Mutating a minibinder against a flavodoxin-like domain-containing protein

The target was an archaeal flavodoxin-like domain-containing protein with the sequence: MKNDLPASRLTVGFVGGGPVRALVVYYSETGNTEKVARAIARGLGAEAVNVKDVKDVSEYDLLCVGTPVHYFGPAKPVLQFLDSLPSTPGKMGAAFCTFHNTGNEKTIQVVRRKLEEKGLTFLGGFSCKGQSRIVANIGPRVFNKGRPNEEDLRKAEDFGRSLSSHIKKS

The starting minibinder had the sequence: MDFNELTEKDLRALIGEILTFIEVVGNPAHDPFYRALSRARTPAEMREALDATRAYFDANGINPHID

Here is the predicted structure of the unmutated complex.
């Protein structure tokens, strides 16, 4: 019977007298993290907004925060965003990142910790590789060519749907 | 990223990625940073070498990261 509701972009779940609102917030330099953010947002039924364009998060009950990996941690704009959050007990958080080779697990851990320091309950994390281009003596060298690919983006969308399920259970 | 928050395992892995970046780029100006990163044995030495490398990269507009 829970599945009788129409499939739409409406906020899922009802807690305390209103629908749960979600936002995907990300930083992206070359577009890898943005692609993942948009796929998660599709699965979640939420908007995806670049961290530089975020004005006020107080109306949202779930924040899903995405970053590329910089020196095994979140990018500086994402750290600034997380540090600026007010204390918000009772809200939910999630994290994602795109990475070259490794550092994704530590990056998710740092985002999780910063969300929990602000009182959010952490629901989970997602990561996938992103294409990078390094200028070398003999021309550019490409790593992780084609990533995020369609399977990566499908998994990102599935992650977004899983967040919807956790909201219903909370 | 505060390198004090990284375990020794994470420091070694990060150093490995930076060394690969330096090797691929092939710029001789990076040789002192390559040597320091390669020689680092303790977490303190690893953090010192990483801090110096990041400071140099930042000062020269070098981005070893992906989006």
């Amino acid at each position: 019977m829970k599945n009788d509701l129409p499939a739409s972009r409406l906020t899922v779940g009802f807690v305390g007298g209103g629908p749960v609102r979600a936002l995907v917030v990300y930083y992206s330099e070359t577009g890898n993290t943005e692609k993942v953010a948009r796929a998660i947002a599709r699965g979640l039924g939420a908007e995806a907004v670049n961290v530089k364009d975020v004005k006020d998060v107080s109306e949202y009950d779930l924040l899903c925060v995405g970053t590329p990996v910089h020196y095994f941690g979140p990018a500086k704009p994402v750290l600034q965003f997380l540090d600026s959050l007010p204390s918000t007990p009772g809200k939910m958080g999630a994290a994602f990142c795109t990475f070259h080779n490794t550092g994704n697990e530590k990056t998710i851990q740092v985002v999780r910790r910063k969300l929990e320091e602000k009182g959010l309950t952490f629901l989970g994390g997602f990561s996938c590789k992103g294409q990078s281009r390094i200028v070398a003596n003999i021309g550019p060298r490409v790593f992780n060519k084609g990533r995020p690919n369609e399977e990566d983006l499908r998994k990102a969308e599935d992650f977004g749907r899983s967040l919807s399920s956790h909201i219903k259970k909370s | 990223m505060d390198f004090n928050e990284l375990t020794e395992k994470d420091l070694r892995a990060l150093i490995g990625e930076i060394l690969t970046f330096i090797e691929v780029v092939g710029n001789p100006a990076h040789d002192p940073f390559y040597r320091a990163l390669s020689r680092a044995r303790t977490p303190a030495e690893m953090r010192e070498a990483l801090d110096a490398t990041r400071a140099y990269f930042d000062a020269n507009g070098i981005n070893p990261h992906i989006d």

Nothing here was measured experimentally; all structures and effects on binding were computational predictions.

Round 1 applied I18Y/V25D to the starting design, which served as the first reference. In the binder's first helix, I18 grazed target Y71, and V25 lay loosely against target I134 through N137. When the pair was introduced, predicted binding was greatly weakened. Y18 packed against Y71, but binder P64 lost its packing there and H65 its hydrogen bond. The larger ring may have displaced them, while D25 brought a charge near hydrophobic side chains without gaining a partner.

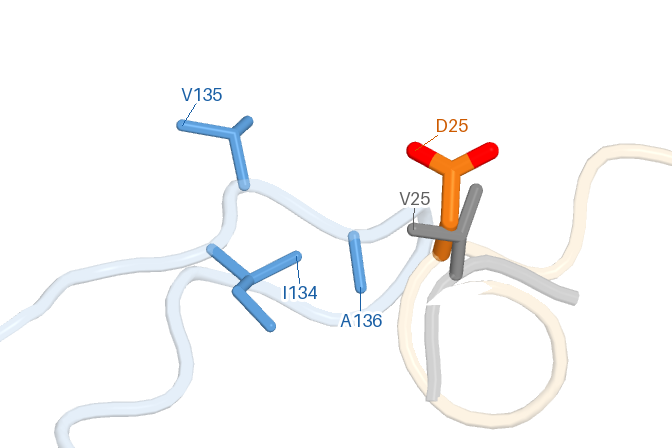
V25D beside target I134, V135 and A136, with the old side chain in gray, the new one in orange and target residues in blue. Only one of the repeated predictions is pictured each time, with dashes for its possible hydrogen bonds; some don't hold up in repeat predictions, and the text doesn't count them.

Round 2 tried L6F/V25F. L6, in the binder's N-terminal loop, rested on target F72 and K106, while V25 made only glancing contact. Relative to the reference, these mutations made the design a much poorer predicted binder. F6 kept the same partners and F25 reached target I134, A136, R141 and F143, but binder M1 and D10 lost packing. Crowding near the N-terminus may have outweighed the gains.

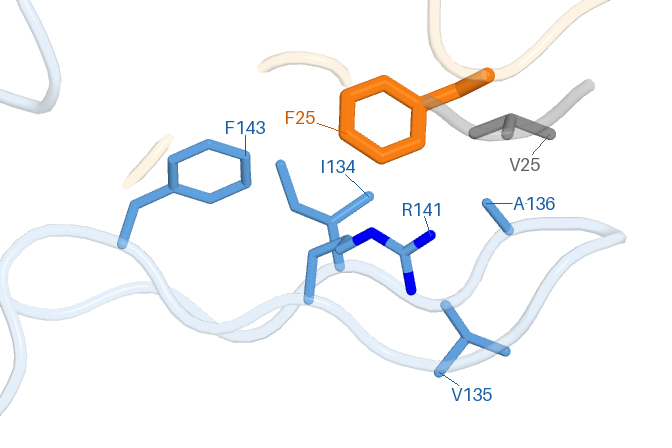
V25F among target I134, A136, R141 and F143.

Round 3 combined L6V/F57Y/D67Q. L6 lay on target F72 and K106, F57 in the third helix brushed Y71, and the C-terminal D67 hydrogen-bonded to target S28, E29, T30 and N32. With these changes made, the reference remained the better predicted binder by far. The variant could not be placed reliably on the target, so no contacts explained the result.

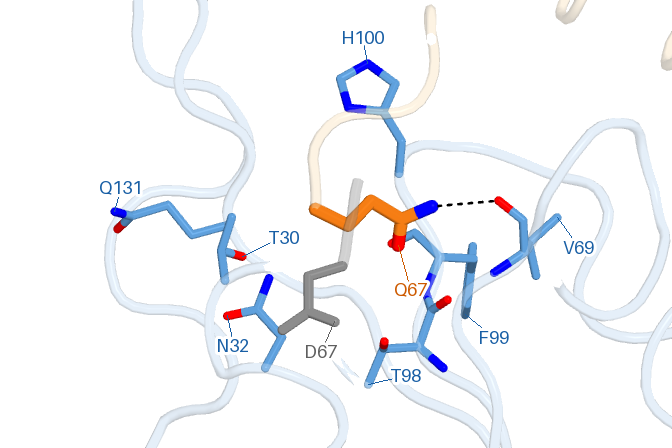
D67Q with target T30, N32, V69 and F99.

Round 4 tested E5Q/E17T/P64L. Binder E5 formed a salt bridge with target R113, E17 in the first helix hydrogen-bonded to T102, and P64 in the tail leaned on Y71. Upon mutation, the complex was predicted to form far less readily. Its geometry was uncertain; removing the acidic side chains and the rigid proline could each have contributed.

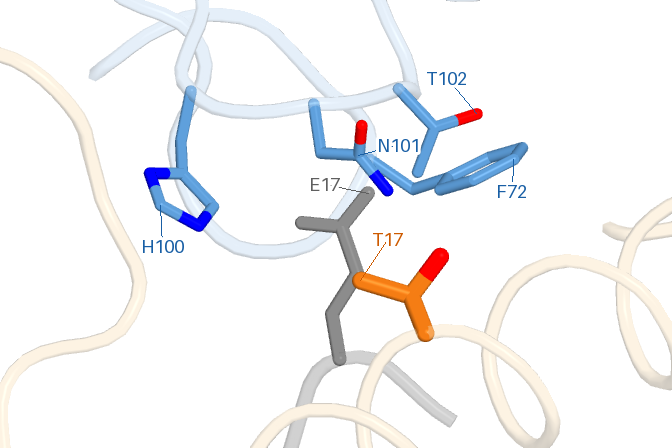
E17T near target F72, N101 and T102.

Round 5 made F3Y/I66K, one change in each terminal loop. F3 packed against target Y71, and I66 against H100 and S132. When these entered the reference, modelled binding was weakened. Y3 only skimmed Y71, and K66 shifted to target T30. Both replacements were more polar, which may have loosened the packing, though neither was tested alone.

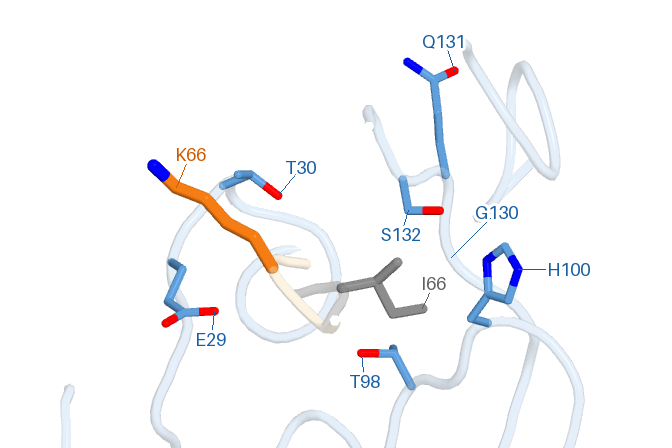
I66K with target T30, H100 and S132.

Round 6 introduced E17N/V25I/F57L. Besides bonding to target T102, E17 lay against F72 and N101, whereas V25 and F57 hardly reached the target. Compared with the reference, the variant was expected to be a far poorer binder. Yet N17 hydrogen-bonded to target N101 and T102, and I25 packed against I134 and made a backbone bond with N137. Binder V24 lost contact with I134, but the contacts did not readily account for so large a drop.

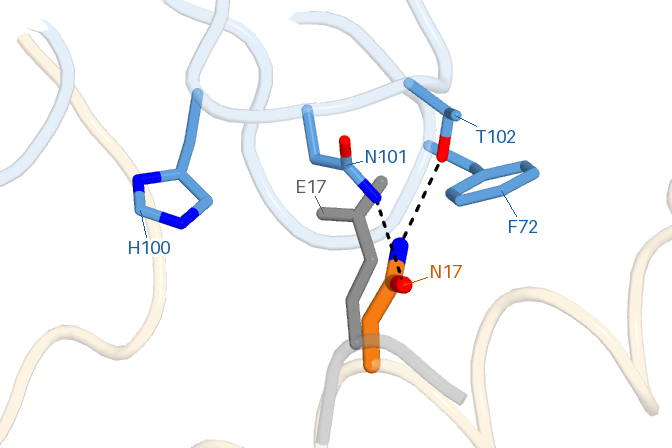
E17N facing target F72, N101 and T102.

Round 7 examined L6Y/A13I/V25S. Binder L6 and A13 both touched target F72, and V25 sat lightly by I134 through N137. With this set in place, the reference was still much the stronger binder in the prediction. Y6 added a hydrogen bond to the target Y71 backbone and I13 stayed on F72, but binder M1 lost its packing against target K106 and E5 its backbone bond to it. As with L6F, a ring at position 6 may have pushed the N-terminal loop aside.

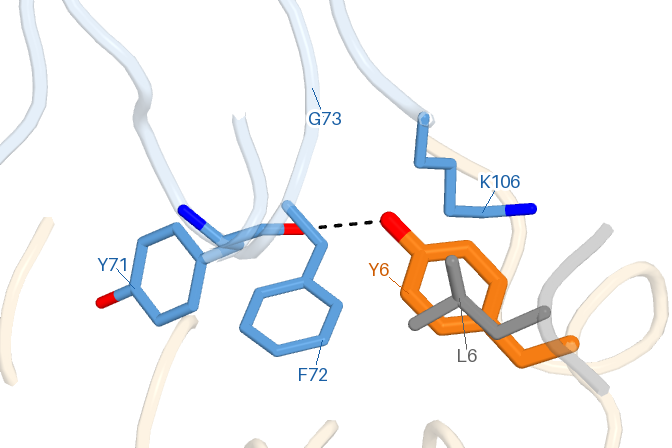
L6Y next to target Y71, F72 and K106.

Round 8 brought in D10W/R54W/I66F. Binder D10 contacted target F72, R54 in the third helix contacted Y71, and I66 lay on H100 and S132. Upon these substitutions, the modelled complex formed much less readily. No dependable binding arrangement emerged, perhaps because three bulky aromatics could not fit at once.

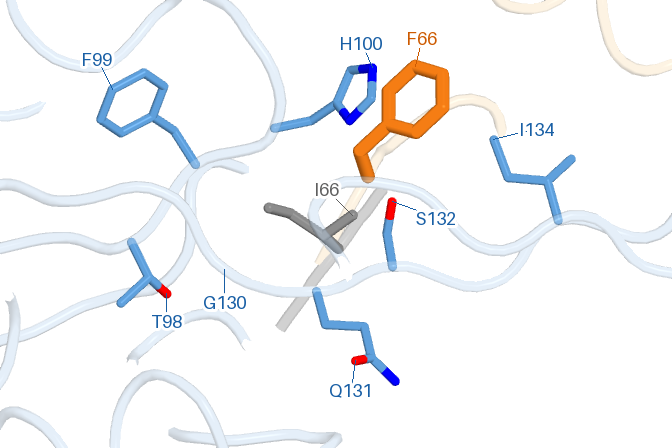
I66F amid target H100, S132 and I134.

Round 9 tried E5K/R54A. E5 was paired with target R113, and R54 rested against Y71. When both were mutated, computed binding weakened. A54 still touched Y71, but K5 put a positive charge close to R113. Exchanging a salt bridge for repulsion was a plausible cause, although the effect of R54A could not be separated.

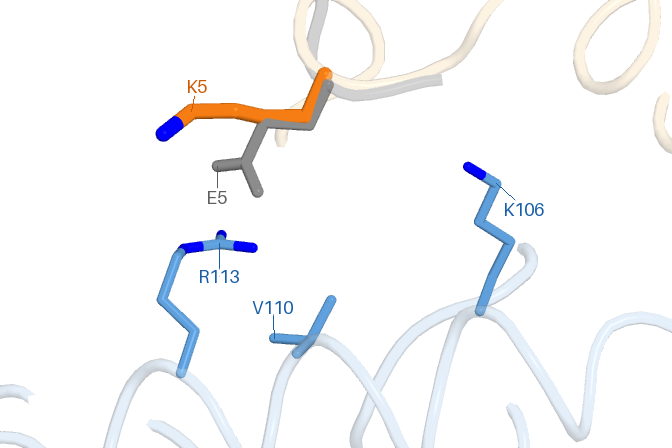
E5K with target K106, V110 and R113.

Round 10 paired L6V/P64M. L6 sat against target F72 and K106, and P64 against Y71. Relative to the reference, the pair gave a much worse predicted binder. The model settled on no trustworthy placement, as in the earlier round containing L6V. Valine may have been too short there, but it was never tried by itself.

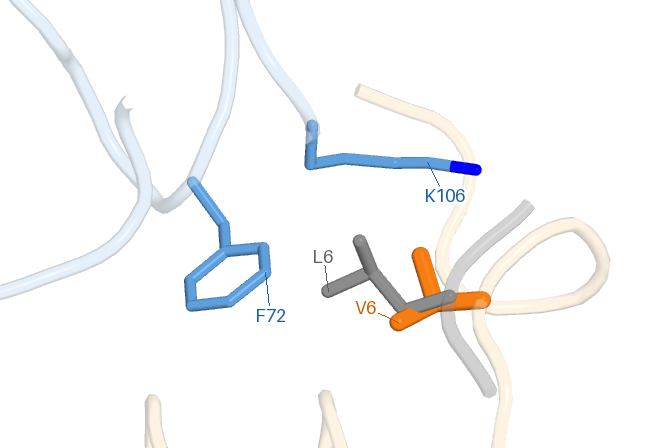
L6V beside target F72 and K106.

Round 11 tested D10L/V24Q/D67N. D10 touched target F72, V24 packed against I134, R141 and F143, and D67 bonded to the S28 to N32 segment. With these mutations, the reference was roughly matched in predicted binding, and it was retained. L10 stayed on F72, Q24 made only faint contact, and N67 hydrogen-bonded to target T30 and V69 and packed against F99. These new contacts may have offset the losses, which included the bonds from binder E17 to target T102.

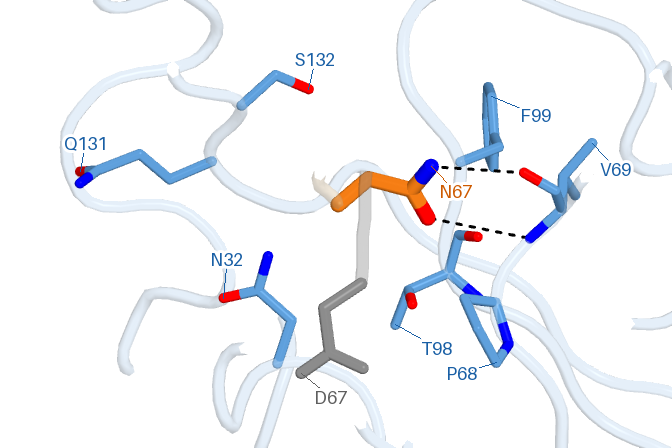
D67N among target N32, P68, V69 and F99.

Round 12 changed the tail with N63E/H65F. N63 hydrogen-bonded to target E29, while H65 lay against H70 and Y71 and bonded to the Y71 backbone. Upon this change, the complex was predicted to form more readily, and the variant became the reference. E63 moved onto H70, F65 kept the packing against H70 and Y71, and binder D67 traded some hydrogen bonds for new ones from its backbone to target E29 and T30. A more hydrophobic ring and a reseated tail may both have helped.

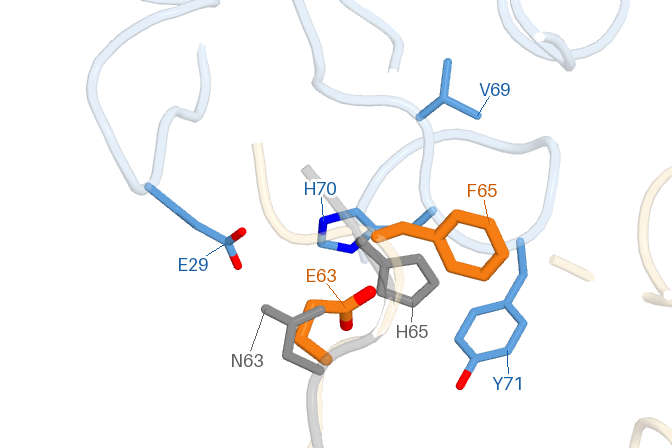
H65F and N63E with target E29, H70 and Y71.

Round 13 added D10E/V24I/I66G to the new reference. There, D10 touched target F72, V24 touched I134 and R141, and I66 lay on E29 and T30. When the three were introduced, predicted binding improved, and they were carried forward. E10 formed a salt bridge with target K106, and I24 packed against R141 and F143. G66 made little contact, but binder F65 moved onto target H100, I134 and F143. The longer acid probably reached K106 more easily, and glycine may have freed the tail to reposition F65.

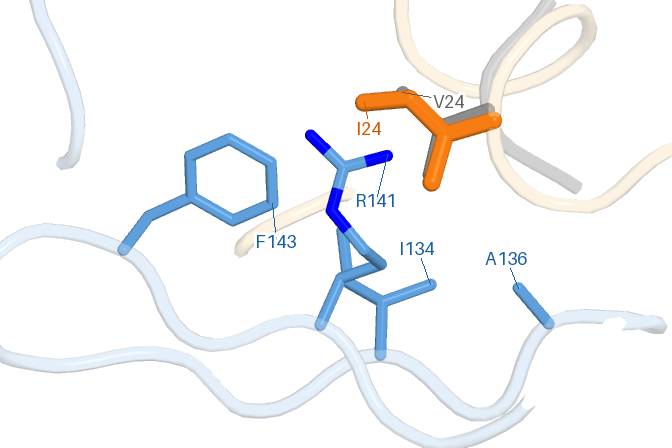
V24I near target I134, R141 and F143.

Round 14 applied I24D/R54F/D67N. I24 rested on target R141 and F143, R54 on Y71, and D67 now hydrogen-bonded along the S28 to T33 segment. Against the updated reference, the variant was a far poorer predicted binder. Its position on the target was unresolved. A charge beside F143 or the loss of the D67 side-chain carboxylate may have mattered, although D67N had been tolerated alongside other mutations in round 11.

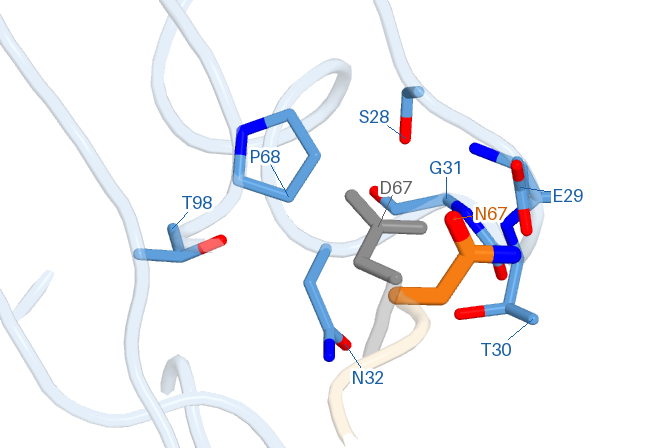
D67N, with the variant overlaid on the earlier design's pose, by target S28, E29, T30, G31 and N32.

Round 15 made E5Q/E10G. Binder E5 and E10 formed salt bridges with target R113 and K106, respectively. With both replaced, the reference was predicted to bind far better than the variant. No reliable complex was obtained, but the loss of both negative charges facing this basic helix was a likely reason, and glycine may also have destabilized the binder's first helix.

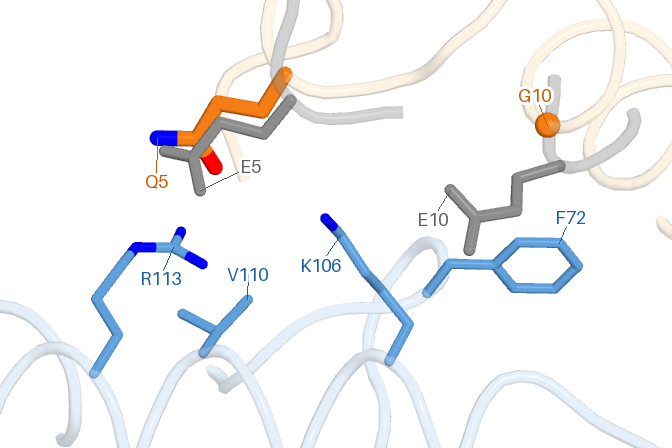
E5Q and E10G opposite target F72, K106, V110 and R113.

Round 16 combined G26Y/F65A/D67E. The G26 backbone bonded to target N137, F65 lay on H100, I134 and F143, and D67 held the S28 to T33 segment. Upon mutation, the computed complex formed less readily. Y26 preserved the backbone bond, but A65 reached only H100, and E67, though still hydrogen-bonded, came close to the like charge of target E29. Lost hydrophobic packing and repulsion could both have contributed.

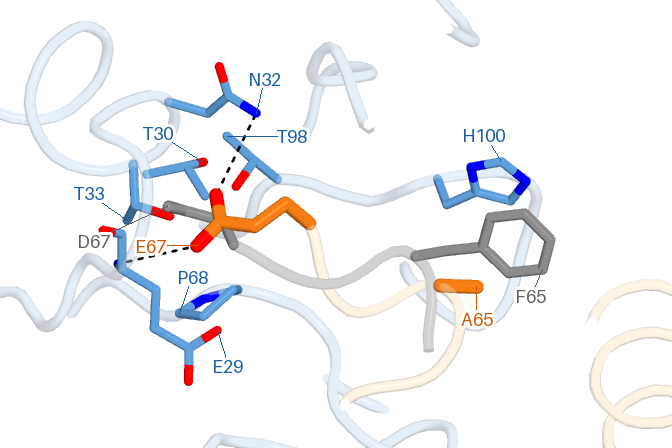
D67E and F65A with target E29, T30, N32 and H100.

Round 17 tried I18V/F65Q. In the reference, I18 packed against target Y71, and F65 against H100, I134 and F143. When these mutations were introduced, binding was predicted to weaken. V18 scarcely reached Y71, and Q65 turned to hydrogen-bond with the backbone of target Y71 and F72. Those polar contacts apparently did not replace the nonpolar packing lost at the two positions.

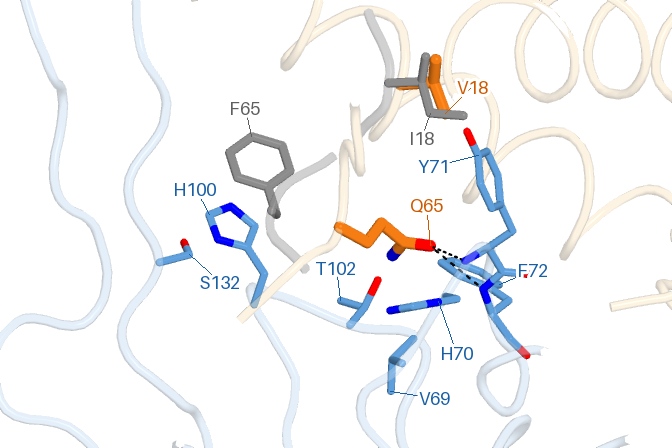
F65Q and I18V around target Y71, F72 and H100.

The best design came from round 13, carried D10E/V24I/N63E/H65F/I66G, and was predicted to bind far better than the start, with a confidently modelled interface. Its sequence was: MDFNELTEKELRALIGEILTFIEIVGNPAHDPFYRALSRARTPAEMREALDATRAYFDANGIEPFGD

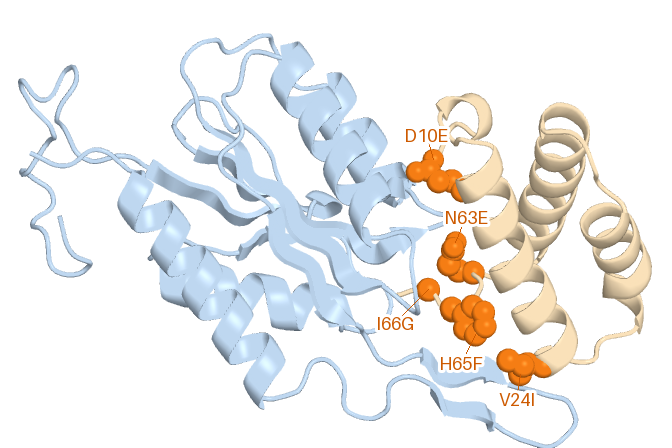
The final complex, with the target in pale blue, the binder in pale orange and side chains that differ from the start as orange spheres.

Taken together, the predictions favored a binder that surrounded target Y71 and F72 with mostly nonpolar packing, supplied by M1, F3, L6, A13, L14, I18, R54 and P64. They favored glutamates at binder positions 5 and 10, opposite target R113 and K106, and hydrophobic side chains at 21, 24 and 65 against target H100, I134, R141 and F143. The preferred tail had glutamate at 63, phenylalanine at 65, glycine at 66 and an aspartate at 67 bonding into target S28 to T33. Binder E17 added hydrogen bonds to target T102, as did the backbone of V25 and G26 to N137.

Because mutations always came in groups, the lessons for single positions remained inferences. The predictions went against designs that removed or reversed the charge at binder position 5, replaced L6 with valine or an aromatic, resized I18, shortened E17, substituted V25, R54 or P64, or exchanged F65 for a small or polar residue. Extra bulk or new hydrogen bonds did not by themselves signal stronger predicted binding, particularly where existing packing was lost.